The target is a cupin type-2 domain-containing protein from Halobacteria; cupins are known for their small barrel of β-strands. The sequence may be one domain of the full protein.

Target sequence: MEKLSVDDVESDGMGAADRRGLSEPLNTSDLAINYYHLQPGEGFSGGLHAHMDQEELFFVIDGEATFELPDETVTVGEREAIRFAPGEFQRGSNESDSDLTALALGAPRDSEDVRVPQPCPEGDSDDMRIRFGEGEMTLVCPECGTELEG

The site combines several kinds of surface. Strands offer hydrophobic side chains (V116, I130, F132, M137, L139, L148) alongside acidic E136. Around them lie the glycine loop S45-G46-G47, the flexible stretch D12 to G15, and a polar loop from R109 to E112.

The binder is a 92-residue helical minibinder. In the starting design, helix 1 and helix 4 carry most of the interface, and the C-terminal loop adds to it.

Starting design: SERRRKRIRIMLKFVLRFLKKREEEGDPEVEEFLKRIYEFIEKYEKGEVDYKELEDFVKEVLEYLKEKGDPAYQRFKTFFYAAMDYGFNKAA

Folding the sequences together gives this model.
């Protein structure tokens, strides 16, 4: 049994975003859990993406989250939740004028197949897999293996 | 943190590579951007990079490409967002 306070976890978000990973200090095996405190204009992520191997759930503690989907926008308010199945594209952010606090959960704990809506240059897929390695970032076609560098 | 420092490095490498390629293709408009990215690289080596400043700079490059109607706009945006998401790909 592990117990923590979010206030005792160090923030590791990009920019001004306050993100705190709870999985490591709670020693979870199957669950990814992150706490977010987002000021107006900040996001859970940079852009649209999909986890092909992880379901995700966002629970809003306070404020309002906006989720951009390929064909619609959905708002999620205080004490509401939204779930994304594996393969569903989304981008969550705080488009309101007040602070947002939320939990992000995922299962299984690790996601190794994350897609972005970049078409394969050979036309073999509508999305590309992100690959990080050796301090580099590349996009890889999941069908033909074609690689793009930035 | 170590993860934050790796995100900065990935972002700097991506943007530098892009701007250097544009310089080699004879685009004179990237000269000011190149000067600024080299300043960020110097700060990175000293551990002094501010994430917000770097993000804002890269957004300026993105907006430049958008206003120009540059065919690289969408690809640059995709890589920029992917670099921002390093280490967040778990339940984010």
């Amino acid at each position: 049994m592990e117990k923590l306070s979010v206030d005792d976890v160090e923030s590791d978000g990009m920019g001004a975003a306050d993100r705190r990973g709870l999985s490591e200090p709670l020693n979870t095996s199957d669950l990814a859990i992150n706490y977010y405190h987002l000021q107006p204009g900040e996001g859970f992520s940079g852009g649209l993406h999909a986890h092909m191997d992880q379901e995700e759930l966002f629970f809003v503690i306070d404020g309002e989250a906006t989720f951009e989907l390929p064909d619609e926008t959905v708002t999620v308010g205080e004490r509401e939740a939204i779930r994304f199945a594996p393969g569903e594209f989304q981008r969550g952010s705080n488009e309101s004028d007040s602070d947002l606090t939320a939990l992000a959960l995922g299962a299984p704990r690790d996601s190794e197949d994350v897609r972005v809506p970049q078409p394969c240059p050979e036309g073999d897929s509508d999305d590309m897999r992100i690959r990080f390695g050796e301090g580099e970032m590349t996009l890889v076609c999941p069908e033909c293996g074609t690689e793009l560098e930035g | 943190s170590e993860r934050r420092r790796k995100r900065i490095r990935i972002m700097l490498k991506f943007v530098l590579r892009f701007l250097k390629k544009r310089e080699e293709e004879g685009d004179p408009e990237v000269e000011e951007f190149l000067k600024r990215i080299y300043e960020f690289i110097e700060k990175y080596e000293k551990g002094e990079v501010d994430y917000k400043e770097l993000e804002d700079f890269v957004k300026e490059v993105l907006e430049y490409l958008k206003e120009k109607g540059d065919p690289a706009y969408q690809r640059f945006k995709t890589f920029f967002y992917a670099a921002m998401d390093y280490g967040f790909n778990k339940a984010a």

Structures and effects alike come from computation, with designs compared by interface scores; nothing here has been tested by experiment. Each design below is compared with the best design so far.

## R17E/Y86I

This design changes R17 on helix 1 to glutamate and Y86 in the C-terminal loop to isoleucine. Predicted affinity falls sharply, so the starting design remains the best so far. Binder R17 forms a salt bridge with target E136, and E17 has no steady contact. Residue 86 moves from target F132 to H49. Putting a negative charge near acidic E136 probably hurts, but the pair doesn't show how much each mutation costs.

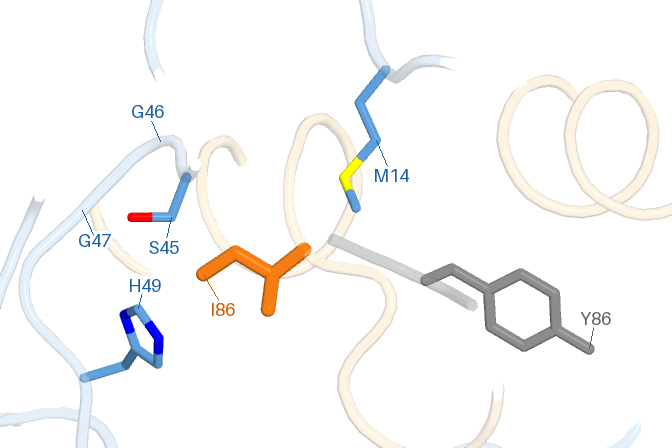
Y86I, with the old side chain in gray, the new one in orange, and target residues M14, S45, G46, G47 and H49 in blue. The close-ups each come from a single predicted structure, whose polar contacts are dashed; the description keeps to bonds found in a majority of the models.

## A91Y

Here A91, near the binder's C-terminus, becomes tyrosine. The model sees practically no change in affinity, and the starting design is kept. The alanine makes only slight contact with target A32, N34 and Q54. Y91 packs against S23 and R109 and hydrogen-bonds to R109. The contacts don't explain why this visible gain brings no predicted benefit.

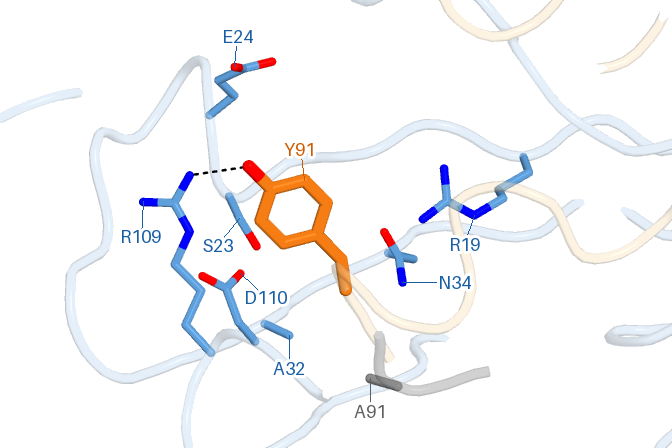
A91Y beside target residues R19, S23, E24, A32, N34, R109 and D110.

## F14Y/Y51D

Two mutations come together: F14 on helix 1 becomes tyrosine, and Y51 on helix 3 becomes aspartate. The design is a poorer predicted binder and is not carried forward. Y14 still packs on target G150 but no longer on M137, while residue 51 shifts from M14 to G15. The added hydroxyl may suit the hydrophobic M137 less well, though the two mutations can't be separated.

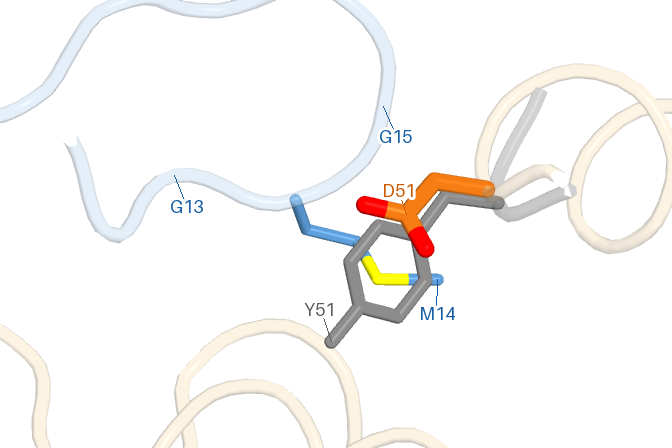
Y51D beside target residues G13, M14 and G15.

## K13R/A92S

K13 on helix 1 becomes arginine, and A92 at the C-terminus becomes serine. This design is predicted to bind better, and it becomes the best design so far. R13 keeps the lysine's salt bridge with target E136 and also packs against it. Residue 92 has no steady contact before or after. Arginine's larger charged group may suit E136 better, but no design tests either mutation alone.

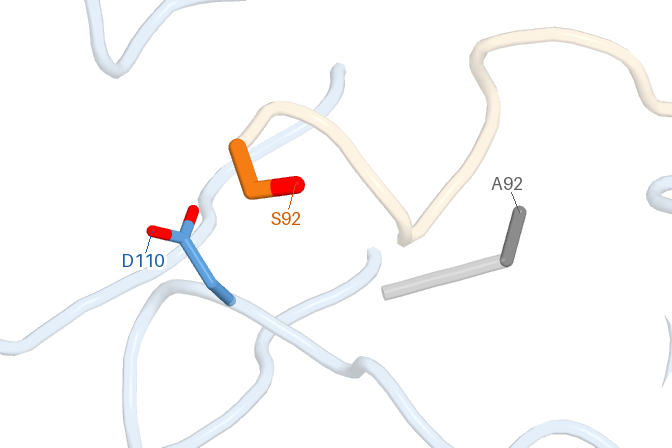
A92S beside target residue D110.

## A83V/D85H

Both mutations sit on helix 4, where A83 becomes valine and D85 becomes histidine. The model expects weaker binding, and the best design so far stands. V83 still packs on target M137. D85 packs on S45 and its side chain hydrogen-bonds to the backbone of G46; H85 turns to H49, I130 and F132 instead. Losing the polar contacts at the glycine loop may be the cost, though A83V could contribute.

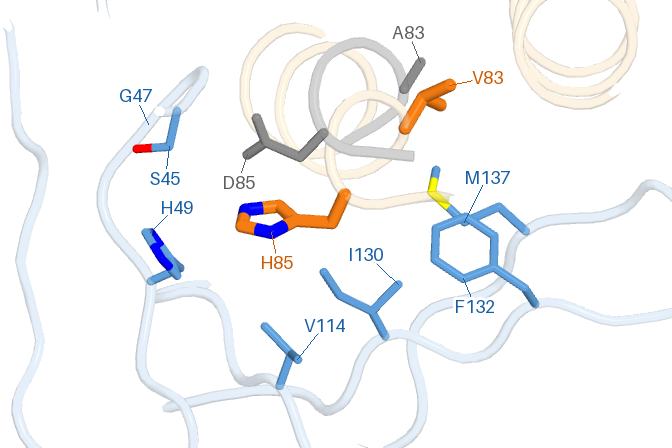
D85H and A83V beside target residues S45, G47, H49, V114, I130, F132 and M137.

## F79I/Y81H

On helix 4, F79 becomes isoleucine and Y81 becomes histidine. The design is much less likely to bind, by the model, and is dropped. F79 packs across target M137, T138, L139, L148, E149 and G150, whereas I79 keeps only M137 and G150. H81 stays on G46 and G47 and adds a hydrogen bond to the backbone of G46. The smaller side chain at 79 plausibly leaves hydrophobic surface uncovered, but the mutations are not tested separately.

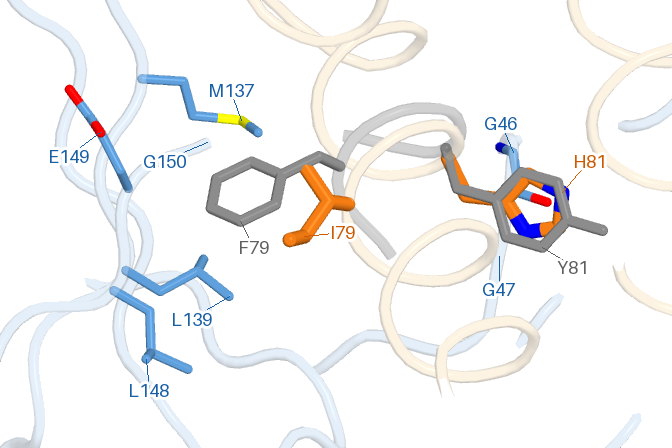
F79I and Y81H beside target residues G46, G47, M137, L139, L148, E149 and G150.

## R13A

R13 on helix 1, present in the best design so far, becomes alanine. Predicted affinity falls, and R13 stays. The arginine packs on target E136 and forms a salt bridge with it; A13 makes only a faint contact with G135. With a single mutation, the likely reason is clear: alanine has no charge to pair with the acid.

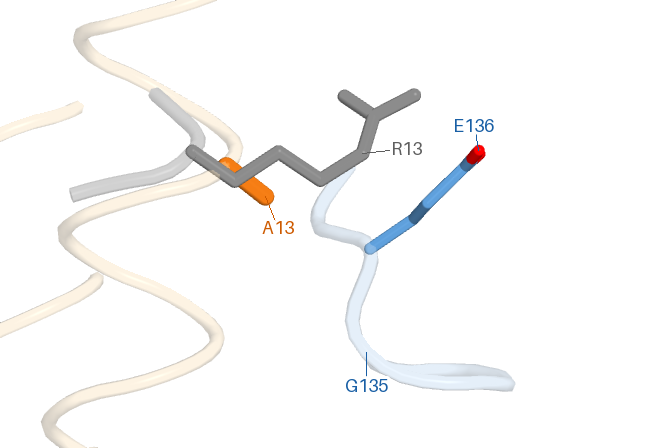
R13A beside target residues G135 and E136.

## Q74T

Q74 on helix 4 becomes threonine. Predicted affinity is essentially unchanged, and Q74 is kept. Both side chains only graze target Q118. Elsewhere, the salt bridge between binder R3 and target D12 disappears from the model. The slight contact at 74 probably leaves little to lose there.

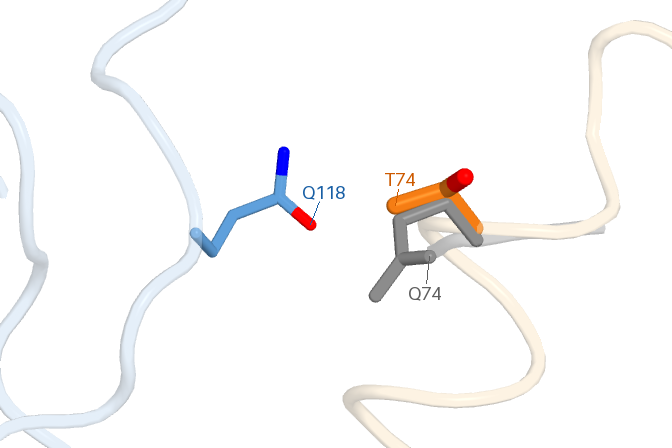
Q74T beside target residue Q118.

## Q74F

The same position now takes phenylalanine, a large aromatic residue. Once more the model finds no real difference, and the best design so far is retained. Where Q74 only grazes target Q118, F74 packs on both P117 and Q118. The extra contact brings no predicted gain, and the contacts don't show why.

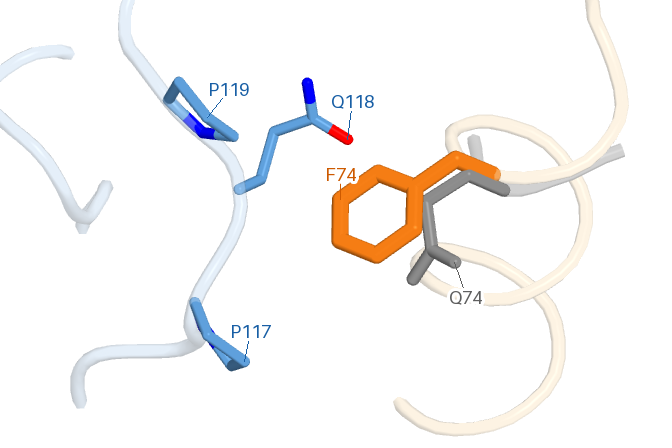
Q74F beside target residues P117, Q118 and P119.

## R7V/F79H

R7 on helix 1 becomes valine, and F79 on helix 4 becomes histidine. This is a far poorer predicted binder, so neither mutation is kept. V7 still packs on target M14 but loses the side-chain hydrogen bond to the backbone of D12. H79 hydrogen-bonds to the backbone of M137, yet no longer packs on T138, L148 or G150. Histidine is smaller and more polar than phenylalanine, which may suit this hydrophobic patch poorly; R7V may also add to the loss.

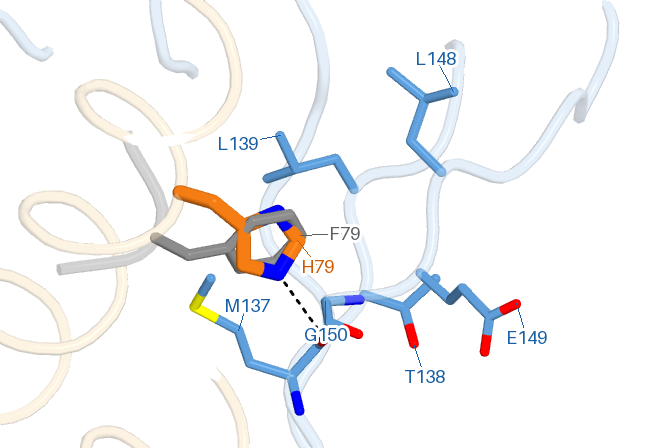
F79H beside target residues M137, T138, L139, L148, E149 and G150.

## Y51E

Y51 on helix 3 becomes glutamate. The design is predicted to bind about as well as before, and the tyrosine stays. Y51 packs on target G15, while E51 packs on both M14 and G15. The position seems able to exchange an aromatic ring for an acidic chain without a clear effect.

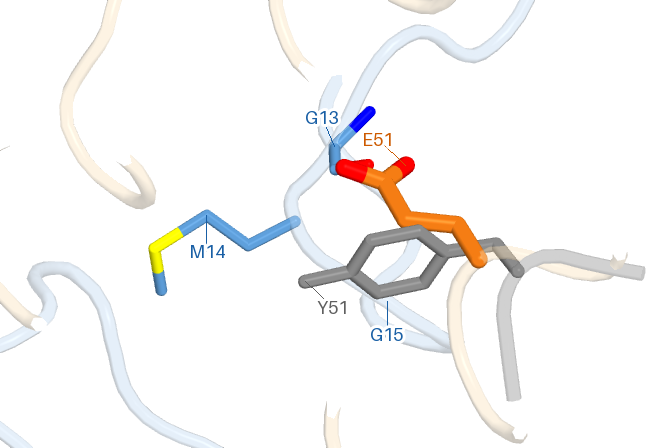
Y51E beside target residues G13, M14 and G15.

## Y81R

Y81 on helix 4 becomes arginine. The model predicts worse binding, and the mutation is not carried forward. Both residues pack on target G46 and G47, so the local contacts don't account for the drop. Elsewhere, R13 no longer packs on E136, and the hydrogen bond between binder T78 and target Q118 is lost. Replacing a neutral aromatic side chain with a charged one may simply suit the glycines less.

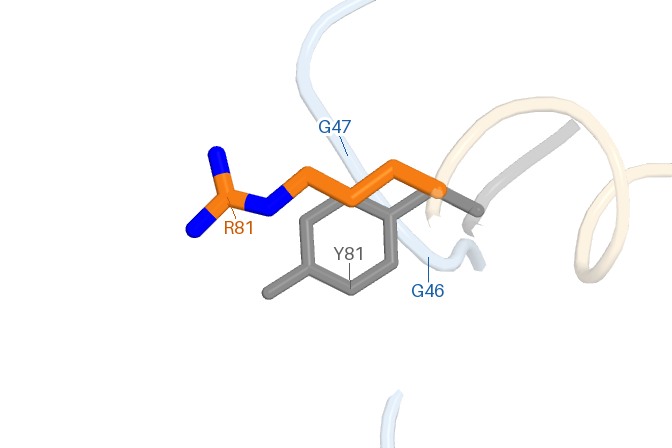
Y81R beside target residues G46 and G47.

## D85S

D85 on helix 4 becomes serine. This, too, is a poorer predicted binder, and D85 remains. The aspartate packs on target S45 and its side chain hydrogen-bonds to the backbone of G46. S85 has neither contact and only skims M14, I130 and F132. Serine is polar but shorter and uncharged, which may be why it doesn't replace the aspartate.

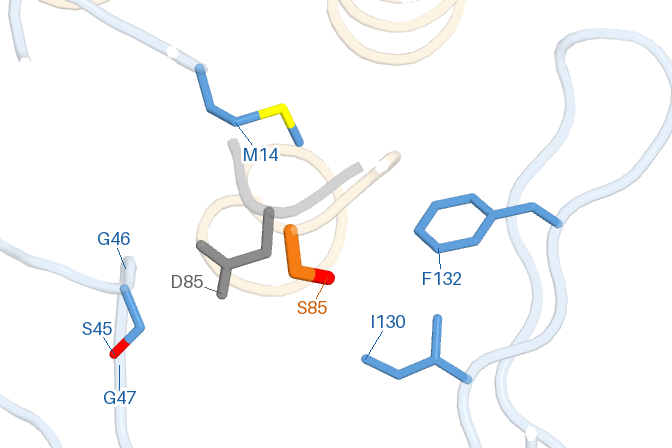
D85S beside target residues M14, S45, G46, G47, I130 and F132.

## M84K/A91E

M84 on helix 4 becomes lysine, and A91 in the C-terminal loop becomes glutamate. Together they make the design less likely to bind, by the model, and both are dropped. K84 packs on target M14, which M84 only grazes. E91 loses the alanine's light contact with R109 and D110. An added negative charge near D110 may be unfavorable, but the lysine could equally be responsible.

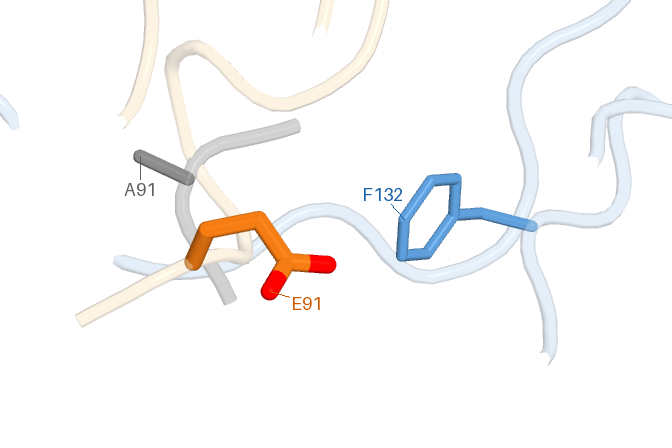
A91E beside target residue F132.

## A91N

A91 now becomes asparagine. Predicted affinity holds level, and the alanine is kept. N91 makes backbone hydrogen bonds to target R109 and D110, and its side chain hydrogen-bonds to the backbone of R109. A91 touches these residues only lightly. As with tyrosine here, added contacts bring no predicted gain, for no evident reason.

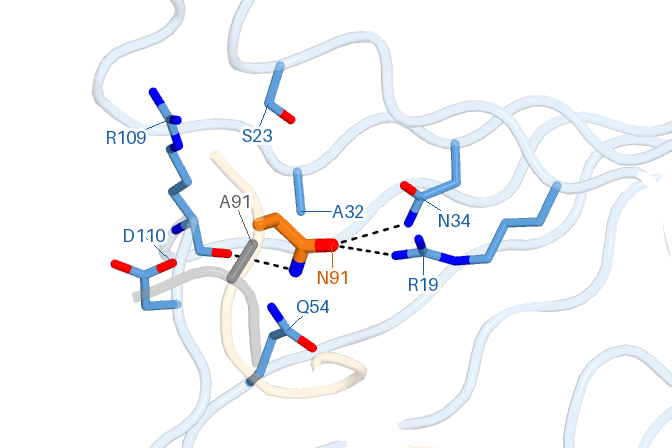
A91N beside target residues R19, S23, A32, N34, Q54, R109 and D110.

## R75L

R75 on helix 4 becomes leucine. Predicted affinity rises, and L75 joins R13 and S92 in the best design so far. R75 packs on target L148 and its side chain hydrogen-bonds to the backbone of E149. L75 gives up that hydrogen bond, keeps L148 and adds Q118. A hydrophobic side chain probably suits L148 better than a charged one.

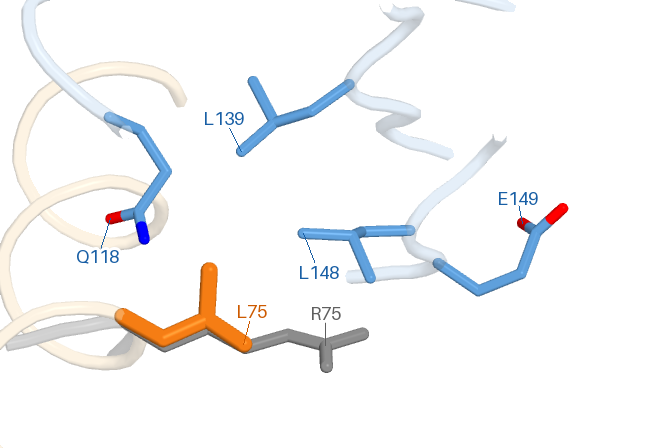
R75L beside target residues Q118, L139, L148 and E149.

## Y86I

Y86 in the C-terminal loop becomes isoleucine, this time alone. The design is predicted to bind worse, and Y86 stays. Both side chains pack on target F132, but R13 loses its packing on E136 and A91 its packing on A32. Isoleucine lacks the aromatic ring that tyrosine can set against F132, a possible reason for the drop.

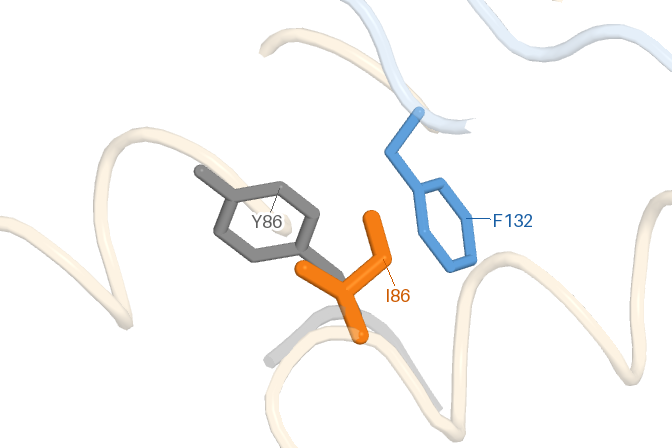
Y86I beside target residue F132.

## The best design overall

The best design carries K13R, A92S and R75L, and is predicted to bind better than the starting design.

Final design: SERRRKRIRIMLRFVLRFLKKREEEGDPEVEEFLKRIYEFIEKYEKGEVDYKELEDFVKEVLEYLKEKGDPAYQLFKTFFYAAMDYGFNKAS

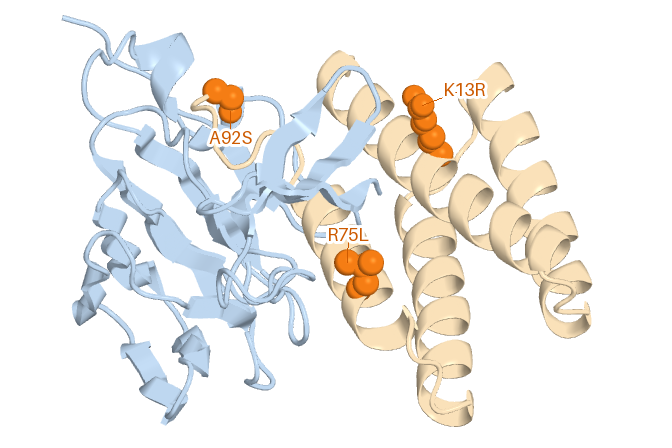
The whole final complex, with the target in pale blue, the binder in pale orange, and the side chains that differ from the start as orange spheres.

## What this target wants from a binder

The predictions favor a binder whose helix 4 covers the hydrophobic strands. Position 79 appears to want a large aromatic side chain: F79 reaches from M137 to G150, and both designs that replace it fall far, though each carries a second mutation. Position 75, over L148, favors leucine over arginine.

At the glycine loop, keep Y81 and D85. Arginine at 81 and serine at 85 each lower predicted affinity alone, and histidine at either position appears only in weaker designs with a second mutation. In the C-terminal loop, an aromatic residue at 86 suits F132 better than isoleucine.

Helix 1 needs positive charge facing E136. Losing it at 13 costs predicted affinity, while any advantage of arginine over lysine there remains unproven. Avoid an acid at 17, with the caution that it was tried only alongside Y86I.

Positions 74 and 91 tolerate several side chains, and 51 accepts glutamate, without predicted gain. New contacts at such edge positions are therefore a weak guide; the predictions favor protecting the hydrophobic center, the glycine loop and the charge pairing with E136 first.